Researcher: The binder covers a patch of loops, strands and a little helix on the lincosamide nucleotidyltransferase Lnu(AN2).

The target sequence is MTKKETTNISDLFQVLDLLDNMKIQYWLDGGWGVDALYGKQTRTHRDIDIDFDAQYHDELLTLLQKKGYLIETDCYPNRIELHSEKLGYIDIHPFVLNSDGTSKQADLNGGWYEFQPDFFGTAVLEGRTIPCISLKAQKVFHTGYELRDKDIHDLAILERI

The starting design, an 88-residue helical minibinder, is RRRPLTRAEREANERIVREYYAGRREAFREFRRKRAEVNASGASVADRNARNRRFMREYSAAVRGLKREAKKKMDPEDLDEQLSRLQR

Predicted starting complex, target first:
């Protein structure tokens, strides 16, 4: 049996349905987030990246595991990667949300990444309005790192928006 | 460039790293518990924000302390290498 290594738009929308039903605050991030800002899929994606309200971490993890996701990489509280035979990979990133619209994500060393309110917004993908990190956030997140081919692709997409 | 670690050295380092991750998880759970209590307390926004900033500093101090303890038990360059692999 070949392990599911990609996520398609049907997989994405099923995951987003789960999150919407939980009524938790979340944002689509990563490569699917870039394509959502663009308005259509521009490449094959391995995983779905979800930023979410850290207060719901245990509830979200329990729901995902009940839906057949198994933990593959546990870097809590920075991120957890899970895999489902049916839906593929998901990366969940807990964010500590502040009342002023800022948020923070724990790094791997005891520090905190800080995010401004204009890093969060919405996008429309295939007629679906999706909470999504902003174009500004995506451009910031693509700086300071050695870029892989998919990162170069995504930067080119971001520049066309 | 360093010589390869023995199997025994590698296994000991992996245990130390696992203990670091476990401690970090627990520190963040404690942070979340304190934050949840403050947010449910009916305290003013200013008071909740001040307490939450303190809890964040306590989390950071706890994790940095755990990292210092790990560096006493294994080569700091080996620790940094192990931690960087999980980042990307």
């Amino acid at each position: 049996m070949t392990k599911k290594e990609t996520t398609n738009i049907s997989d994405l929308f099923q995951v987003l349905d789960l999150l919407d039903n939980m009524k938790i605050q979340y944002w689509l991030d990563g490569g699917w987030g870039v394509d959502a800002l663009y308005g259509k899929q521009t490449r094959t994606h391995r995983d779905i990246d979800i930023d979410f309200d850290a207060q719901y971490h245990d509830e979200l993890l329990t729901l995902l595991q009940k839906k057949g996701y198994l933990i593959e990489t546990d870097c809590y509280p920075n991120r957890i990667e899970l895999h489902s035979e049916k839906l593929g990979y998901i990366d969940i990133h807990p964010f500590v949300l502040n009342s002023d619209g800022t948020s923070k994500q724990a790094d791997l060393n005891g520090g905190w990444y800080e995010f401004q309110p204009d890093f969060f917004g919405t996008a429309v993908l295939e007629g679906r309005t999706i909470p999504c990190i902003s174009l500004k956030a995506q451009k910031v997140f693509h700086t300071g790192y050695e870029l892989r081919d998919k990162d170069i692709h995504d930067l080119a997409i971001l520049e066309r928006i | 460039r360093r010589r390869p670690l023995t199997r025994a050295e590698r296994e000991a380092n992996e245990r130390i790293v696992r203990e670091y991750y476990a401690g970090r998880r627990e520190a963040f759970r404690e942070f979340r518990r304190k934050r949840a209590e403050v947010n449910a307390s009916g305290a003013s926004v200013a008071d909740r924000n001040a307490r939450n900033r303190r809890f964040m500093r306590e989390y950071s101090a706890a994790v940095r302390g755990l990292k210092r303890e790990a560096k006493k038990k294994m080569d700091p360059e080996d620790l940094d290498e192990q931690l960087s692999r999980l980042q990307r």

Modeller: Every structure and binding outcome here is a computer prediction, not a measurement.

Researcher: Binder Tyr20 hydrogen-bonds to the target's Leu108 backbone, while Phe31 rests on target Val96 and Trp112. Do Tyr20Met and Phe31Tyr improve predicted recognition?

Modeller: No, it worsens greatly. Tyr31 keeps both contacts, but Met20 has no steady partner, and binder Arg32 loses its salt bridge. The missing Tyr20 hydroxyl may matter.

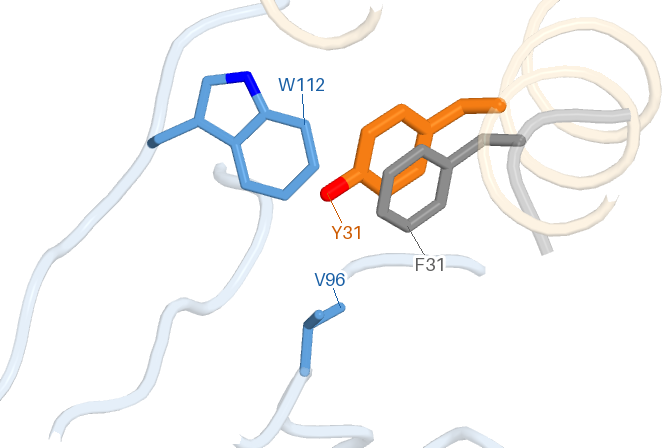
Phe31Tyr beside target Val96 and Trp112, with the old side chain gray, the new one orange and target residues blue. The close-ups each come from a single predicted structure, whose polar contacts are dashed; the text counts only contacts that most of the models share.

Researcher: Arg32 forms that bridge with target Asp58 and hydrogen-bonds to Ala54 and Tyr76. Binder Ser60 bonds to target Trp112 and the Gly110 backbone. Do Arg32Lys and Ser60Pro gain or lose predicted affinity?

Modeller: They lose a great deal. Lys32 keeps its hydrogen bonds but not the bridge. Pro60 loses both bonds and probably strains the second helix.

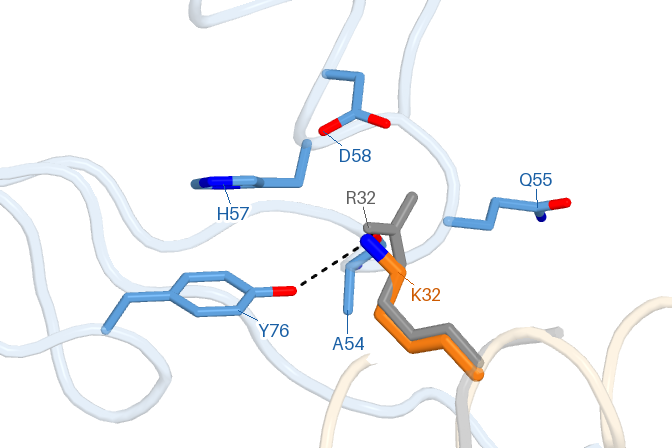
Arg32Lys with target Ala54, Asp58 and Tyr76.

Researcher: Binder Arg24 lies against target Pro77 and Leu108, bonding to the latter's backbone; Lys71 has no steady contact. How do Arg24Met and Lys71Gly fare?

Modeller: Better in the predictions, making this the running best. Met24 keeps the packing without the bond, and binder Tyr21 now reaches Leu108. Methionine plausibly suits these nonpolar neighbours, though Gly71, still off the interface, could contribute.

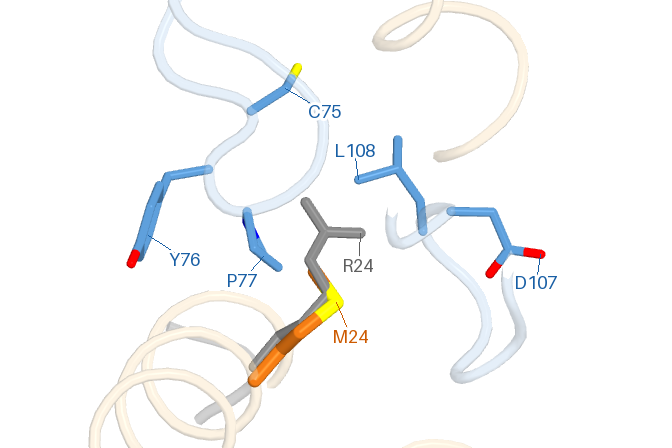
Arg24Met with target Pro77 and Leu108.

Researcher: Met24 sits on that pair, and binder Phe28 nestles among target Tyr76, Pro77, Val96, Ala106 and Trp112. Estimate the effect of Met24Arg with Phe28Tyr.

Modeller: Predicted binding is impaired. Arg24 adds backbone hydrogen bonds, but Tyr28 loses Val96. Both swaps bring polar groups to a greasy surface, which may outweigh those bonds.

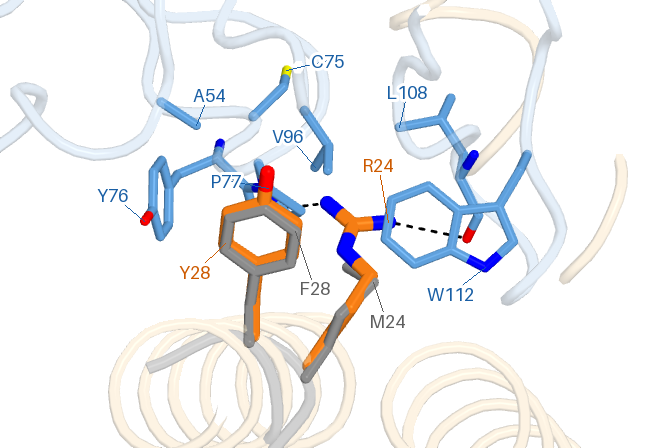
Phe28Tyr and Met24Arg with target Tyr76, Pro77, Val96 and Leu108.

Researcher: Binder Tyr21 touches target Leu108, and Phe31 touches Val96 and Trp112. Do Tyr21Leu and Phe31Leu improve predicted recognition?

Modeller: Yes, and both carry into the new running best. Leu21 only grazes Leu108 and Leu31 keeps just Trp112, but binder Phe28 gains Ala54, Met56 gains Val96, and Leu83 gains Leu108. Smaller side chains may let their neighbours settle closer.

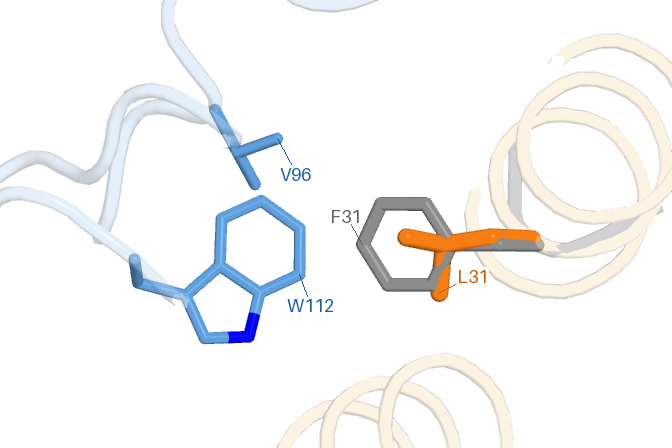
Phe31Leu with target Val96 and Trp112.

Researcher: Binder Asn49 brushes target Ser99, and Leu83 leans on Leu108. What happens to predicted affinity with Asn49Gly and Leu83Asn?

Modeller: It falls sharply, and the binder has no reliable placement. Glycine may loosen the second helix, or asparagine may spoil the third helix's hydrophobic packing.

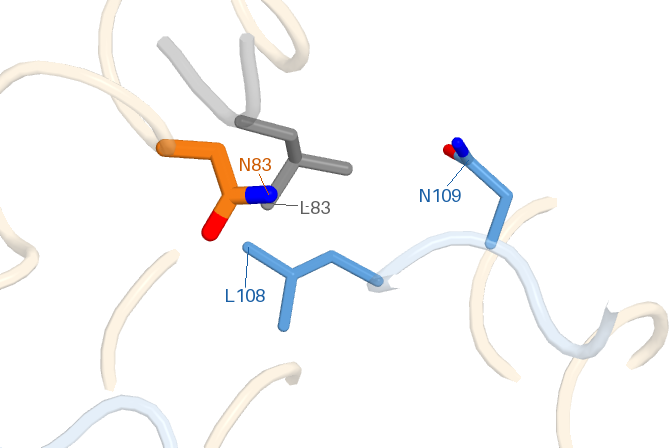
Leu83Asn, laid onto the earlier pose, with target Leu108 and Asn109.

Researcher: Binder Arg25 engages target Asp74 through a salt bridge and a backbone hydrogen bond, and lies along Tyr76. Tyr59 rests on target Trp112. How do Arg25Lys and Tyr59Lys compare with the running best?

Modeller: They are predicted to fare much worse. Lys25 loses only the backbone bond, and Lys59 still touches Trp112. A flexible, charged chain probably covers tryptophan less well than a ring, though either swap could be responsible.

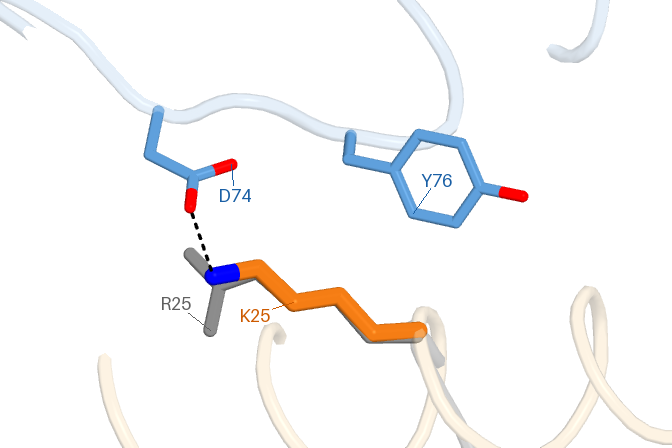
Arg25Lys with target Asp74 and Tyr76.

Researcher: Binder Leu31 contacts target Trp112, and Arg32 holds Ala54, Asp58 and Tyr76. Do you expect Leu31Tyr and Arg32Trp to improve, impair or maintain binding?

Modeller: They likely maintain it, so the running best stands. Tyr31 keeps Trp112, while Trp32 trades its polar links for packing on Ala54, Gln55 and Val96, which may compensate.

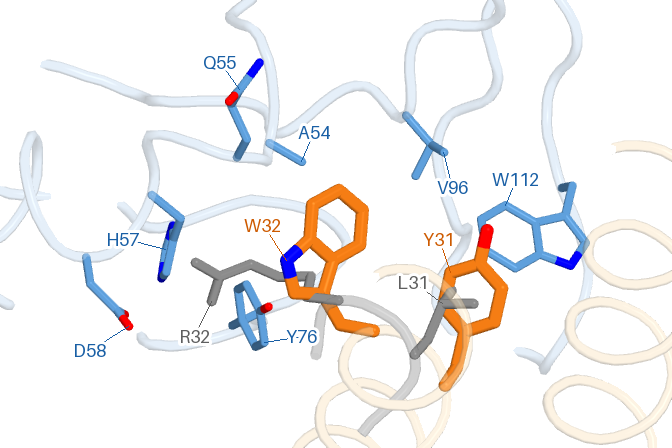
Arg32Trp and Leu31Tyr with target Ala54, Gln55, Asp58, Val96 and Trp112.

Researcher: Binder Ser60 bonds to target Gly110 and Trp112, and Val63 sits against Gly110. Is recognition predicted to improve with Ser60Asn and Val63Asn?

Modeller: No, it worsens. Asn63 keeps its contact, but Asn60 loses the Gly110 bond. This close approach to the target's loop may need serine's compact hydroxyl.

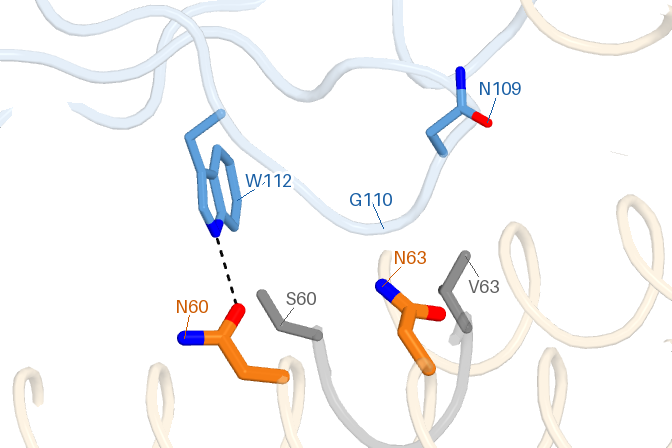
Ser60Asn and Val63Asn with target Gly110 and Trp112.

Researcher: Binder Arg32 has its salt bridge and hydrogen bonds, and Met56 touches target Val96, Lys104 and Trp112. Do Arg32Asn and Met56Leu gain or lose modelled affinity?

Modeller: Neither; it is about unchanged. Leu56 gives up Val96, and Asn32 keeps the hydrogen bonds without the Asp58 bridge. That bridge looks dispensable, pointing to proline as the earlier problem.

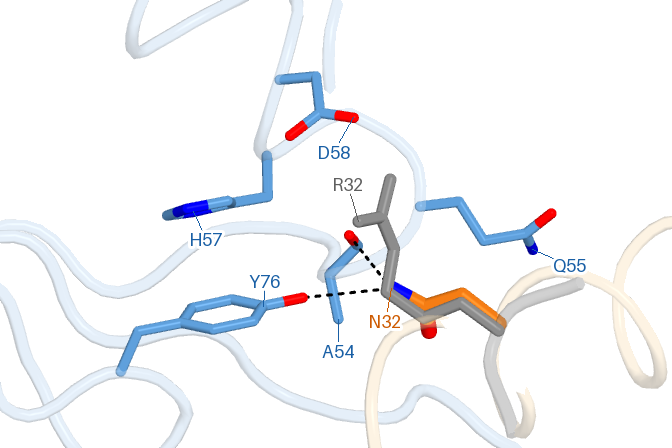
Arg32Asn with target Ala54, Asp58 and Tyr76.

Researcher: Binder Leu31 and Tyr59 both meet target Trp112. Briefly, how do Leu31Phe and Tyr59Phe fare?

Modeller: About equally with the running best, by prediction. Both keep Trp112; Phe31 adds Val96 and Phe59 adds Ala106, while neighbours shed some packing. The Tyr59 hydroxyl seems unnecessary.

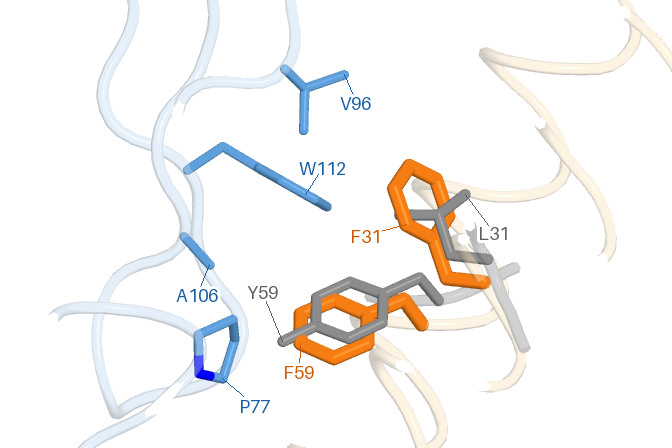
Tyr59Phe and Leu31Phe with target Val96, Ala106 and Trp112.

Researcher: Binder Arg64 skims the target's loop around Gly110, while Gln87 hydrogen-bonds to Tyr113 and the Leu108 backbone. What is your estimate for Arg64Leu with Gln87Ala?

Modeller: Predicted binding holds about level. Both new residues make only glancing contact. Bonds from the binder's tail may add little because water competes for them.

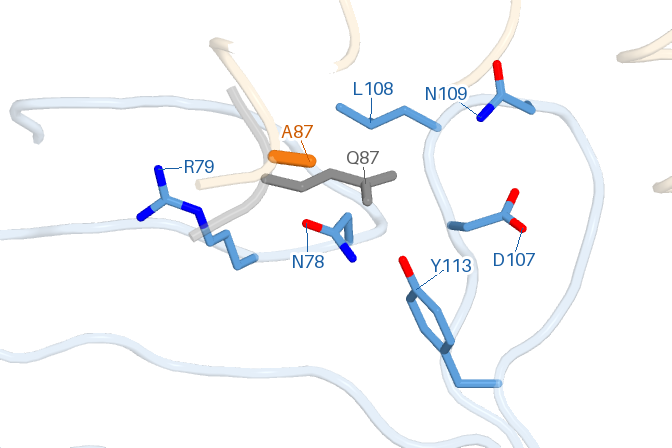
Gln87Ala with target Asn78, Arg79, Leu108 and Tyr113.

Researcher: Binder Phe28 touches target Ala54, Tyr76, Pro77, Val96 and Trp112, and Gln87 bonds to Leu108 and Tyr113. Do Phe28Arg and Gln87Phe confer better predicted recognition?

Modeller: No, far worse, with no dependable docking. Burying a charge at position 28 is the likelier cause, although a bulky Phe87 could also interfere.

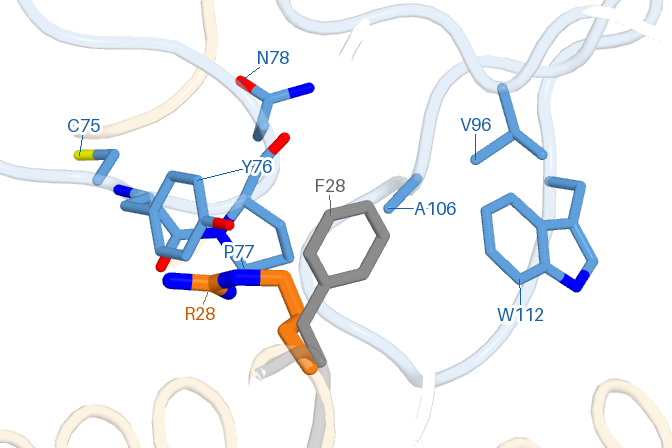
Phe28Arg, laid onto the earlier pose, with target Tyr76, Pro77, Val96 and Trp112.

Researcher: Binder Tyr59 and Ser60 both contact target Trp112, with Ser60 also bonding to Gly110. Tell me how predicted affinity moves with Tyr59Leu and Ser60Thr.

Modeller: It drops steeply. Both still reach Trp112, but the Gly110 bond goes, as does binder Phe28's contact with Val96. Threonine's extra methyl or the missing ring may shift the fit.

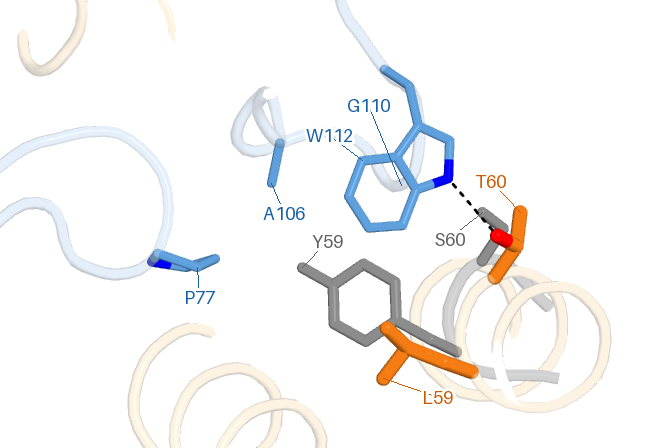
Ser60Thr and Tyr59Leu with target Gly110 and Trp112.

Researcher: Binder Asn49 lightly touches target Ser99, and Val63 abuts Gly110. How does the design with Asn49Ala and Val63Arg fare?

Modeller: Much worse in the predictions. Ala49 still brushes Ser99. Arg63 adds backbone bonds to target Asp107 and Gly111, yet binder Phe28 and Leu31 lose Trp112. The long side chain may lever the helices off that ring.

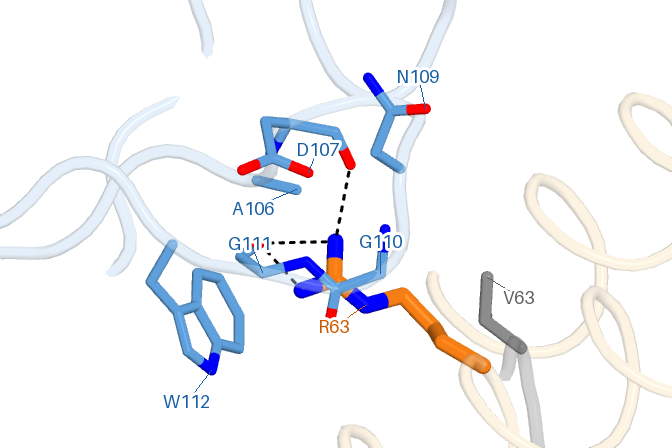
Val63Arg with target Ala106, Asp107, Gly110 and Gly111.

Researcher: Binder Met24 covers target Pro77 and Leu108, beside Phe28 in its nonpolar cluster. Estimate what Met24Gln and Phe28Thr do.

Modeller: They severely impair predicted binding, and the binder docks differently. Gln24 only bonds to the Leu108 backbone, and Thr28 retains just Tyr76. Too little hydrophobic surface probably remains.

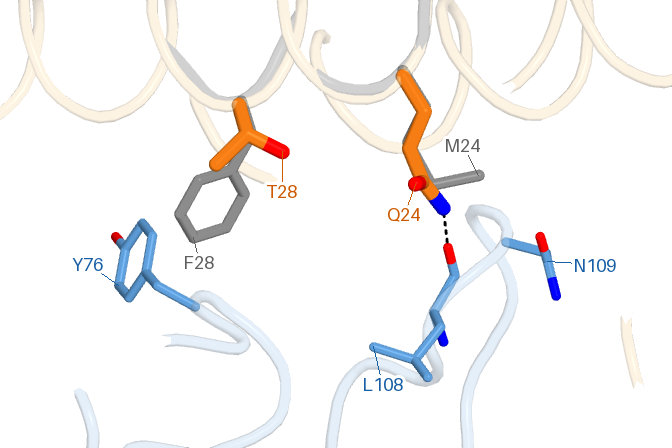
Phe28Thr and Met24Gln, with the old binder laid onto the new pose, beside target Tyr76, Leu108 and Asn109.

Researcher: Binder Met24 again touches target Pro77 and Leu108, and Asn49 grazes Ser99. Do Met24Val and Asn49Asp improve predicted recognition?

Modeller: No; it is essentially unaffected. Val24 keeps only Pro77, but binder Leu21 moves onto Leu108 and Asp49 hydrogen-bonds to Ser99, perhaps making up the difference.

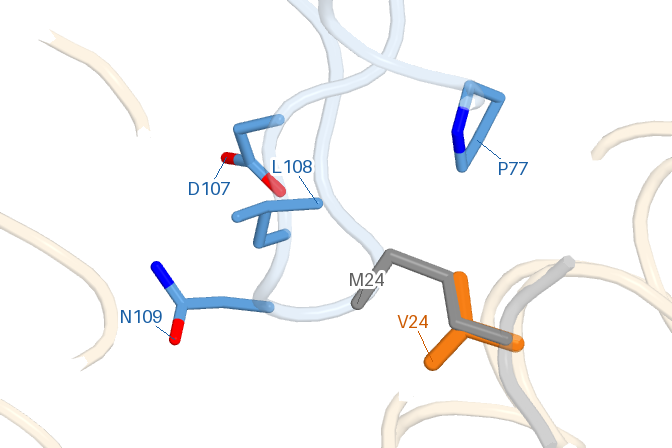
Met24Val with target Pro77 and Leu108.

Researcher: Which design is best overall?

Modeller: The one carrying Tyr21Leu, Arg24Met, Phe31Leu and Lys71Gly, predicted to bind far better than the start, with a confidently modelled interface.

Its sequence is RRRPLTRAEREANERIVREYLAGMREAFRELRRKRAEVNASGASVADRNARNRRFMREYSAAVRGLKREAGKKMDPEDLDEQLSRLQR

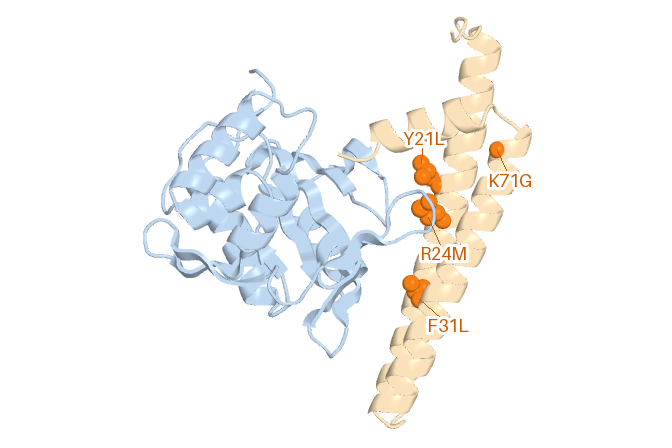
The final complex, with the target pale blue, the binder pale orange and side chains changed from the start as orange spheres.

Researcher: What does this target want from a binder?

Modeller: The swaps came in pairs, so individual roles are inferred. The predictions favor hydrophobic cover over target Tyr76, Pro77, Val96, Leu108 and Trp112: phenylalanine at binder position 28, nonpolar residues at 24, 56 and 83, leucine or a ring at 31, and an aromatic at 59. Around that, they favor Tyr20 bonding to the target's Leu108 backbone, Arg25 pairing with Asp74, and compact Ser60 and Val63 against Gly110. Positions 32, 64 and 87 look more tolerant. They disfavor polar or charged residues in the hydrophobic core, replacing Ser60, and extra hydrogen bonds that cost packing on Trp112.